Interviewer: How does the starting design, a 66-residue minibinder, sit on its target, a SnoaL-like domain-containing protein from Pseudomonadota?

Target: MQNIKQTVIDALQTLVSNPEHDENKIAVFFDPSYQQVVDGKQLDYSGFIQHIAALKSHTKHMSVSIKSIVAENDTVFTHHYVNVEKNQGERSEFEVFARFTLASGRIICCEELTRMISGAPNDRDLGSRS

Starting design: GVIVVDEEGLADLTDEELAREMRLLARAFVYIDAQRGREITPETIREAFEEALRIYAEARERARRR

Predicted structure:
């Protein structure tokens, strides 16, 4: 229970707060069968890795702030915020509700609803942009 | 650089604060399930809210028992 919450916390820090795109570190937290669903768009593991690489290549800094995190059985629920600063200084903030499913200590699925709180209209899809 | 709120922070929530957070999460997952093709009915909505309430209430109780 608490261990899978820490896994999700560490995964979010690796994906969002770590400025380096480290595929080996991502593989510690995410299973190769991983599927991500964000606002109705689905990515498999390969697409997810490419998405994170693209996101980091266009951003100067990102941070995550977790408002609440709870776990039951193999599922972790988060309510968190992501702040993004793009390479040219534009800033945006997103509110995220996520349901993570884990198996054997690794994340196999994440289902997210993302809402832009502030930022340019063109950035509304940053969380799912390839 | 992230400050993480864990179950310890849940222990400090009032009933109203817990209920507000639970309602936001339940509403979000109704929309997520609908986007994935789940039928939206009064029953599926009620089930989502009851599940969220149980999960959050039990988590707060576990945190308070420490």
């Amino acid at each position: 229970m608490q261990n899978i919450k820490q896994t999700v916390i560490d995964a979010l820090q690796t994906l969002v707060s770590n400025p380096e795109h480290d595929e080996n570190k991502i593989a510690v937290f995410f299973d190769p069968s991983y599927q991500q669903v964000v606002d109705g768009k689905q990515l498999d593991y390969s697409g997810f890795i490419q998405h994170i690489a693209a996101l980091k290549s266009h951003t100067k800094h990102m941070s995550v702030s977790i408002k609440s995190i709870v776990a039951e059985n193999d599922t972790v629920f988060t309510h968190h915020y992501v702040n993004v600063e793009k390479n040219q200084g534009e800033r945006s903030e997103f509110e995220v509700f996520a349901r993570f499913t884990l198996a054997s200590g690794r994340i196999i699925c994440c289902e997210e609803l993302t809402r832009m709180i502030s930022g340019a209209p063109n950035d509304r899809d940053l969380g799912s942009r390839s | 650089g992230v400050i993480v709120v864990d179950e310890e922070g849940l222990a400090d929530l009032t009933d109203e604060e817990l209920a507000r957070e639970m309602r936001l999460l339940a509403r979000a997952f109704v929309y997520i399930d609908a986007q994935r093709g789940r039928e939206i009915t009064p029953e599926t909505i009620r089930e989502a809210f009851e599940e969220a309430l149980r999960i959050y209430a039990e988590a707060r109780e576990r945190a308070r028992r420490r």

Designer: Every structure and outcome here is predicted, not measured. The binder's first strand lies against target Ile9 and Val64. Its second helix crosses the target's sheet over Phe77, Phe97 and Leu113, and its third meets target Ser68, Val70 and Glu72. This is our working design until a variant improves on it.

Interviewer: What does Ala26Phe + Ile32Leu do to the binder?

Designer: It is predicted to bind far worse, with no reliable placement. In the second helix, Ala26 has no steady target contact, while Ile32 rests against target Glu111, Glu112 and Leu113. Either substitution could be responsible.

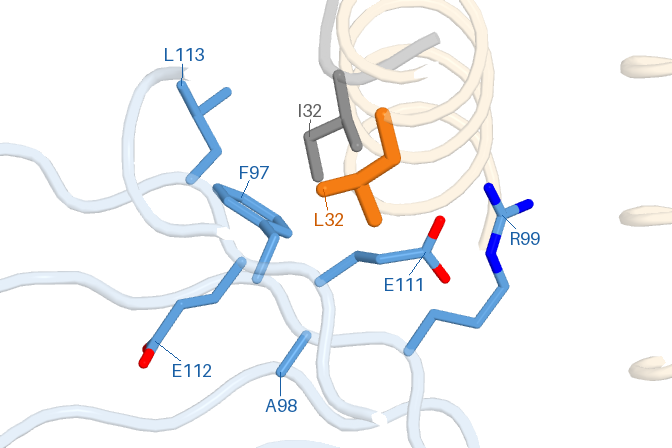
Ile32Leu near target Glu111, Glu112 and Leu113, with the old side chain gray, the new one orange and target residues blue. In every panel, a dashed line is a polar contact in that particular model; the text counts only contacts that most of the models share.

Interviewer: And Phe29Leu + Ile32Pro?

Designer: That is computed to be strongly unfavorable, and the docking becomes uncertain. Binder Phe29 covers target Phe77, Ala98 and Arg99. Leucine offers less surface, and proline probably disrupts the helix.

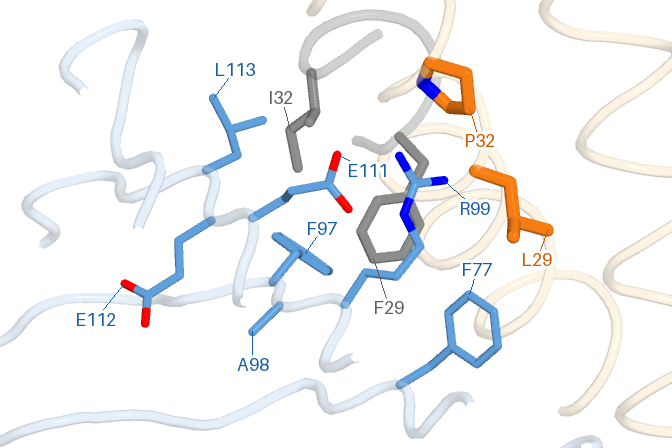
Phe29Leu + Ile32Pro laid onto the earlier design's pose, near target Phe77, Arg99 and Leu113.

Interviewer: What about Val2Glu + Glu51Gln?

Designer: This variant is predicted to bind far better and becomes the working design. In the binder's strand, Val2's packing against target Val64 gives way to backbone hydrogen bonds with Met62 and Val64, which glutamate's side chain does not directly explain. In the third helix, Gln51 replaces a like-charge encounter with target Glu72 by a hydrogen bond. Strand pairing and relieved repulsion may both contribute.

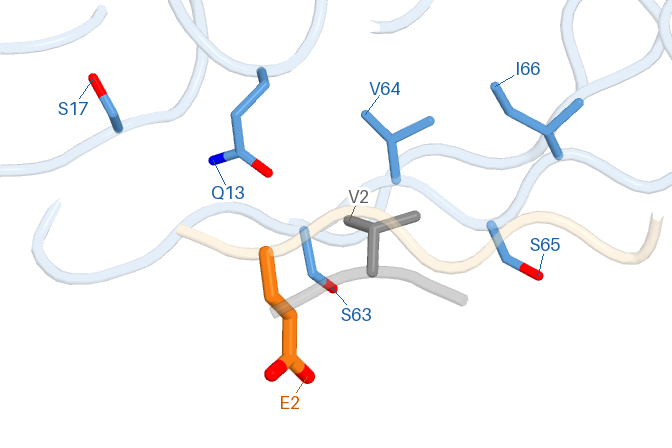
Val2Glu beside target Ser63, Val64 and Ser65.

Interviewer: How does Glu21Ser + Gln35Asn compare?

Designer: It is predicted to bind far worse and finds no convincing position. In the working design, Glu21 forms a salt bridge with target Lys67 and a hydrogen bond with His79, while binder Gln35 touches target Asp39. Shorter side chains may fail to reach.

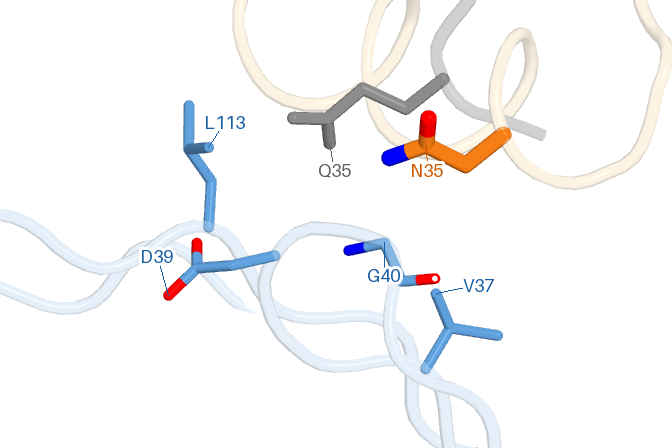
Gln35Asn near target Asp39 and Gly40.

Interviewer: And Asp33Trp + Ile55Met?

Designer: The pair is computed to be highly unfavorable, leaving no trustworthy complex. Tryptophan cannot keep Asp33's salt bridge to target Arg99, and methionine may fit differently from Ile55 against target Val70, Glu72 and Phe77.

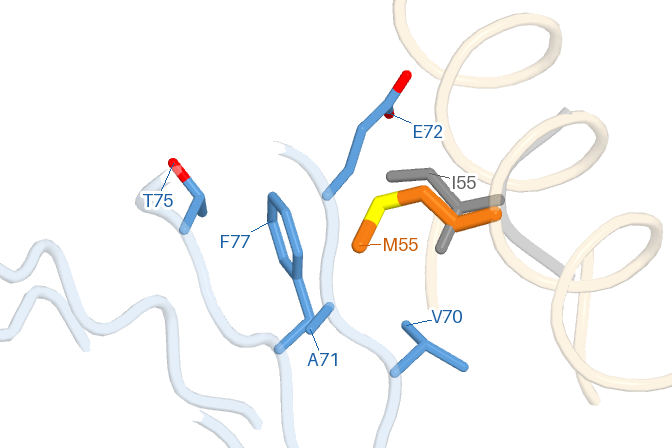
Ile55Met near target Val70, Glu72 and Phe77.

Interviewer: What happens with Glu7Met + Glu21Arg?

Designer: It is predicted to bind much worse. In the first helix, position 7 trades a glancing contact with target Ile9 for packing against Ile69. Binder Arg21 only grazes target Lys67 and Ser68, losing the salt bridge and the His79 hydrogen bond. Reversing the charge beside a lysine is the likely cost.

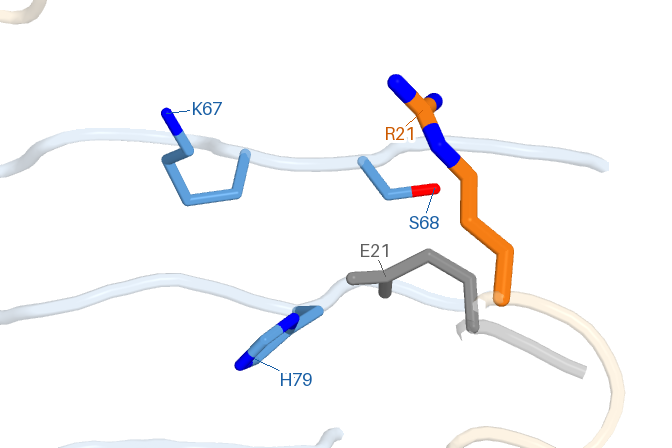
Glu21Arg beside target Lys67, Ser68 and His79.

Interviewer: And Ile3Asn + Ile55Tyr?

Designer: That is computed to be very unfavorable, with no dependable docking. Binder Ile3 nestles among target Leu12, Gln13, Val64 and Ile66, a largely nonpolar site that probably suits asparagine poorly. Tyrosine may also crowd position 55.

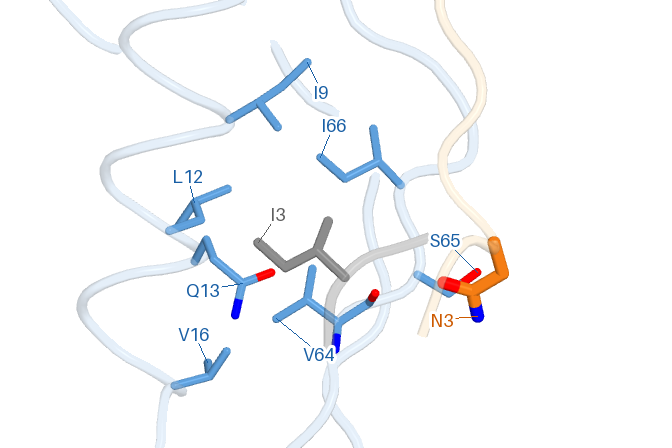
Ile3Asn laid onto the earlier design's pose, near target Leu12, Val64 and Ile66.

Interviewer: How about Phe29Asp + Gln35Tyr?

Designer: The variant is predicted to bind far worse, and its placement is unresolved. Aspartate would put a charge where the binder's ring meets target Phe77 and Phe97, probably at a desolvation cost. Tyrosine's effect near target Asp39 cannot be separated out.

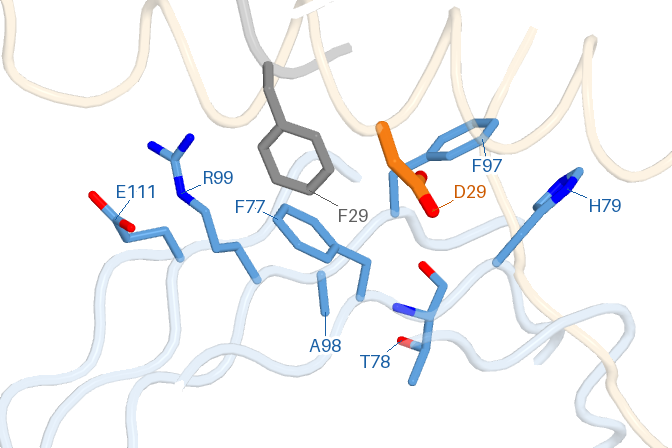
Phe29Asp laid onto the earlier design's pose, near target Phe77, Phe97 and Arg99.

Interviewer: And Leu24Tyr + Gln51Met?

Designer: Together they are computed to be strongly unfavorable, and no clear arrangement emerges. Methionine gives up Gln51's hydrogen bond to target Glu72, while tyrosine may be too large for Leu24's place against target Phe97.

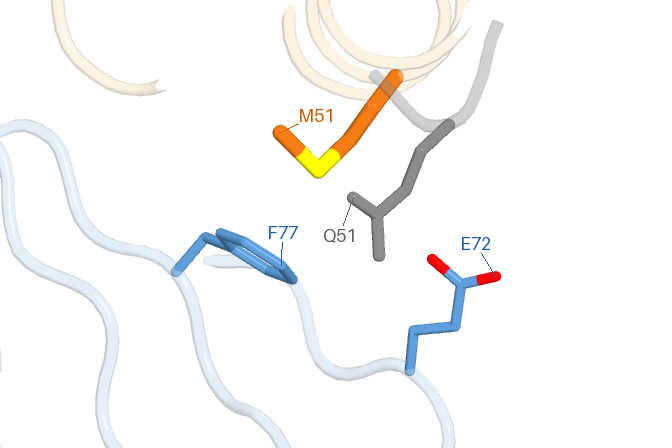
Gln51Met near target Glu72 and Phe77.

Interviewer: What does Val5Ile + Ile32Leu do?

Designer: It is predicted to bind far worse. Binder position 5 still touches target Ile9 and Ile66, and Leu32 keeps isoleucine's partners while adding target Arg99. Backbone bonds to target Val16 and Met62 disappear, but the local contacts do not explain so large a loss.

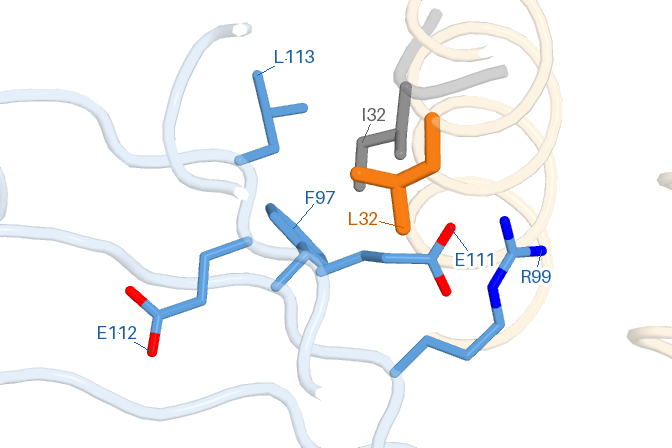
Ile32Leu near target Arg99, Glu111 and Leu113.

Interviewer: And Met22Ala + Ile55Leu?

Designer: This one is predicted to bind better, so both substitutions carry forward. Binder position 22, in the second helix, has no steady target contact either way, and Leu55 meets target Val70, Glu72 and Phe77 as isoleucine does. Leucine may fit more comfortably, though the contacts leave the gain unexplained.

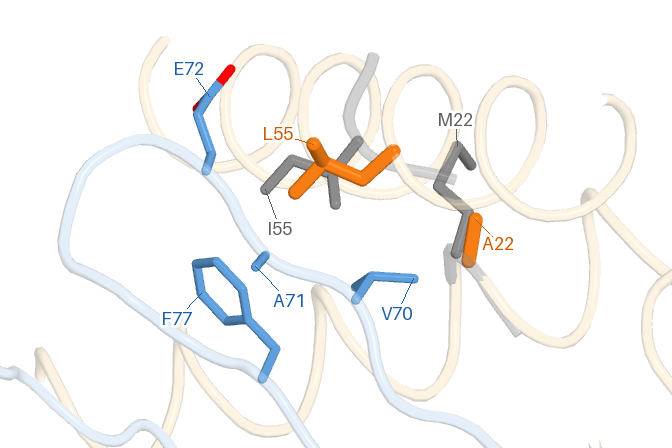
Met22Ala + Ile55Leu, with target Val70, Glu72 and Phe77.

Interviewer: What about Phe29Met + Arg36Ile?

Designer: The pair is computed to be favorable and joins the working design. Met29 keeps target Phe77, Phe97 and Arg99 while releasing Ala98. Ile36 still meets target Val37, although the salt bridges from binder Arg36 and Arg38 to target Glu111 go. Binder Gln35 now touches target Gly40, and Gln51 reaches target Phe77, so improved packing may outweigh the lost charge pairs.

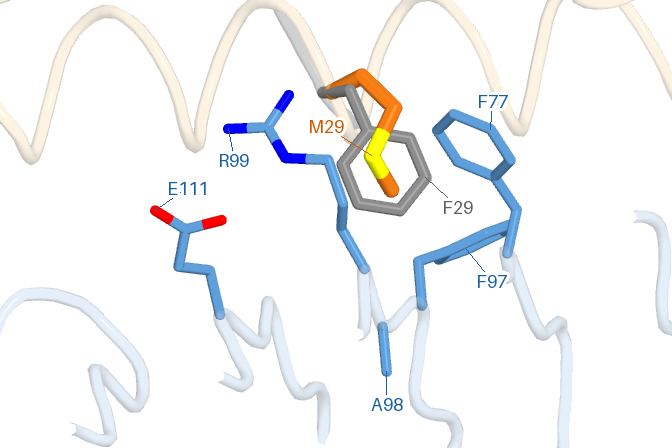
Phe29Met among target Phe77, Phe97 and Arg99.

Interviewer: And Ile36Phe + Arg54Val?

Designer: It is predicted to bind much worse. Phe36 keeps target Val37 without gaining partners, while Val54 loses the third helix's salt bridge to target Glu72. That loss plausibly matters, though the ring's bulk could too.

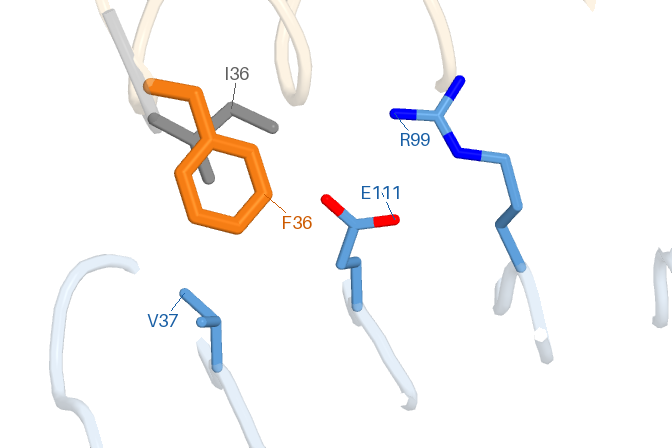
Ile36Phe near target Val37, Arg99 and Glu111.

Interviewer: How does Met29Trp + Ile32Val fare?

Designer: This is computed to be highly unfavorable. Trp29 retains only target Phe77, and Val32 only target Glu111. One side chain seems too large and the other too small to seat the helix on the sheet.

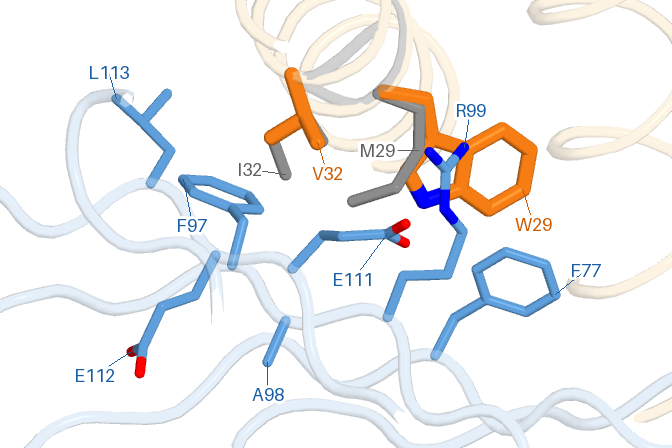
Met29Trp + Ile32Val near target Phe77, Phe97, Glu111 and Leu113.

Interviewer: And Val5Leu + Leu55Asn?

Designer: The variant is predicted to bind far worse. Leu5 keeps target Ile66 but loses Ile9. Asn55 keeps target Val70 and hydrogen-bonds to Ala71's backbone, but leaves Glu72 and Phe77. The new bond apparently cannot repay the lost packing.

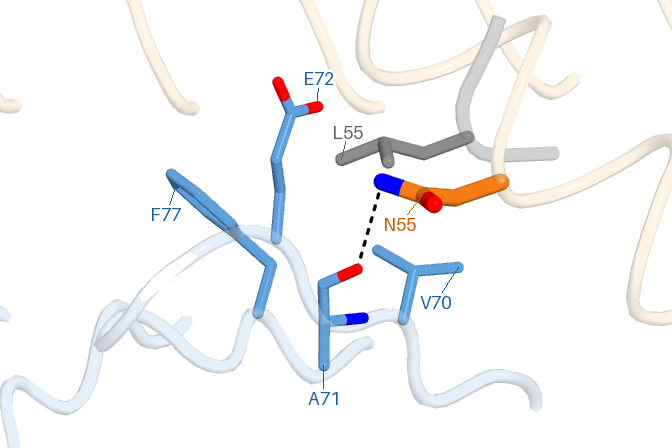
Leu55Asn near target Val70, Ala71 and Phe77.

Interviewer: What comes of Leu24Trp + Ala28Trp?

Designer: They are computed to be very unfavorable. Both positions still touch target Phe97, and Trp28 adds target Leu113. However, binder Met29 loses Phe97, and binder Glu2 and Ile3 lose target Val64, suggesting that the large rings displace the binder.

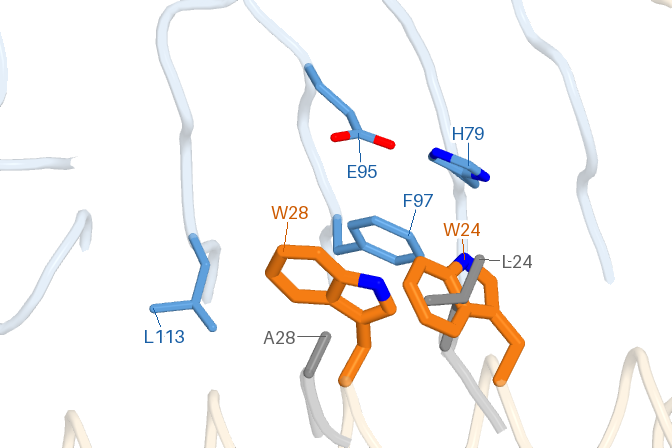
Leu24Trp + Ala28Trp near target Phe97 and Leu113.

Interviewer: And Val5Ile + Asp33Glu?

Designer: It is predicted to bind worse. Ile5 keeps target Ile9 and Ile66, and Glu33 keeps the salt bridge to target Arg99. Elsewhere, binder Ile3 loses target Leu12 and Gln51 loses target Phe77, so the larger side chains may shift the fit.

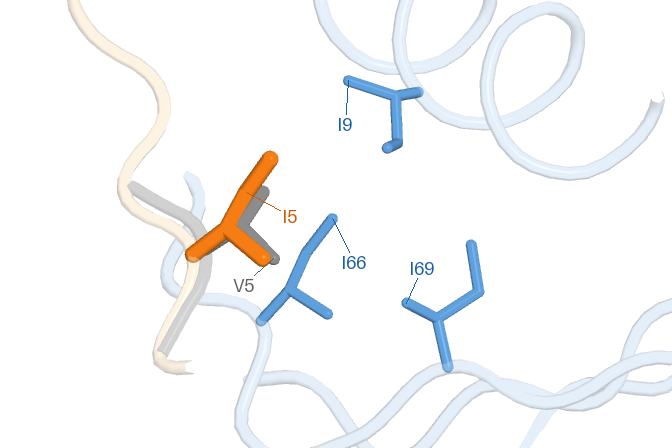
Val5Ile near target Ile9, Ile66 and Ile69.

Interviewer: How about Ile32Leu + Gln51Glu?

Designer: That combination is computed to be strongly unfavorable. Leu32 again adds target Arg99. Glu51 loses target Phe77 and swaps its hydrogen bond with target Glu72 for probable repulsion. Both substitutions are suspect, since every variant carrying Leu32 fares poorly.

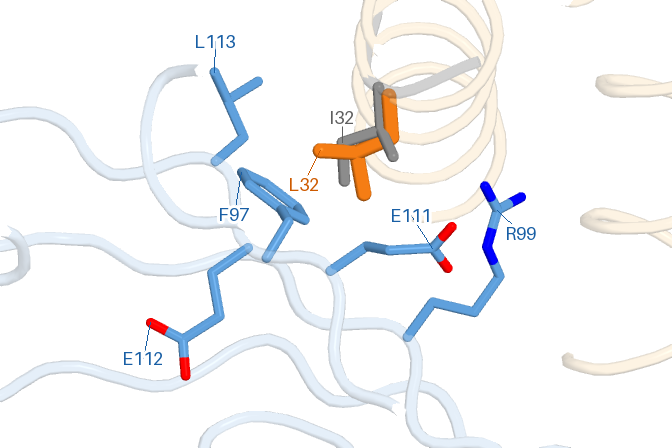
Ile32Leu with target Arg99, Glu111, Glu112 and Leu113.

Interviewer: And Val5Ile + Gln51Glu?

Designer: It is predicted to bind far worse. Ile5 keeps valine's partners, while binder Glu51 and Glu58 both sit near the negative charge of target Glu72. The drop exceeds that of Val5Ile + Asp33Glu, which is consistent with repulsion there.

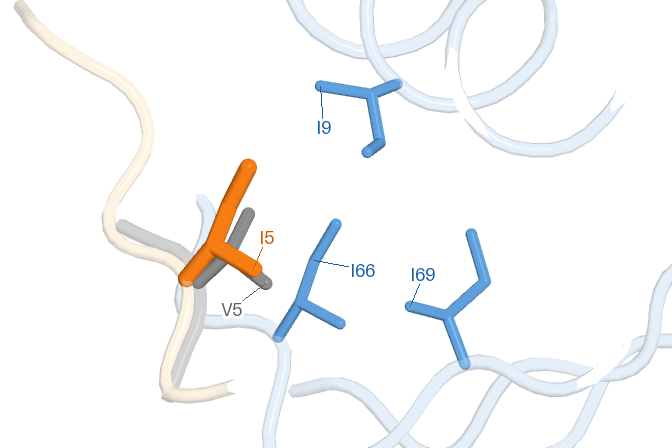
Val5Ile beside target Ile9 and Ile66.

Interviewer: Which design comes out best overall?

Designer: The one carrying Val2Glu + Met22Ala + Phe29Met + Arg36Ile + Glu51Gln + Ile55Leu. It has a confidently modelled interface and is predicted to bind far better than the start.

Final design: GEIVVDEEGLADLTDEELAREARLLARAMVYIDAQIGREITPETIREAFEQALRLYAEARERARRR

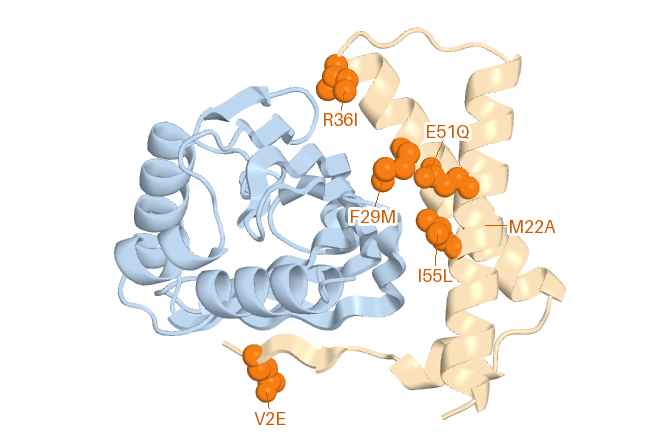
The whole final complex, with the target pale blue, the binder pale orange and side chains that differ from the start as orange spheres.

Interviewer: What does this target want from a binder?

Designer: Because the substitutions come in pairs, individual preferences are inferences. The predictions favor a binder strand whose backbone pairs with target Val64 and Ile66, with Ile3 and Val5 covering the nonpolar surface alongside.

On the target's sheet, they favor small to medium hydrophobic binder residues: Leu24, Leu25, Ala28 and Met29 around target Phe77 and Phe97, Ile32 by target Leu113, Ile36 by target Val37, and Leu55 by target Val70. Around these, they favor polar matches: Glu21 with target Lys67, Asp33 with target Arg99, and neutral Gln51 and positive Arg54 with target Glu72.

In the binder, they argue against tryptophan over the sheet, polar residues at 3, 29 or 55, and leucine, valine or proline at 32. They also disfavor a positive charge at 21 or a negative one at 51, where the target already carries the same charge.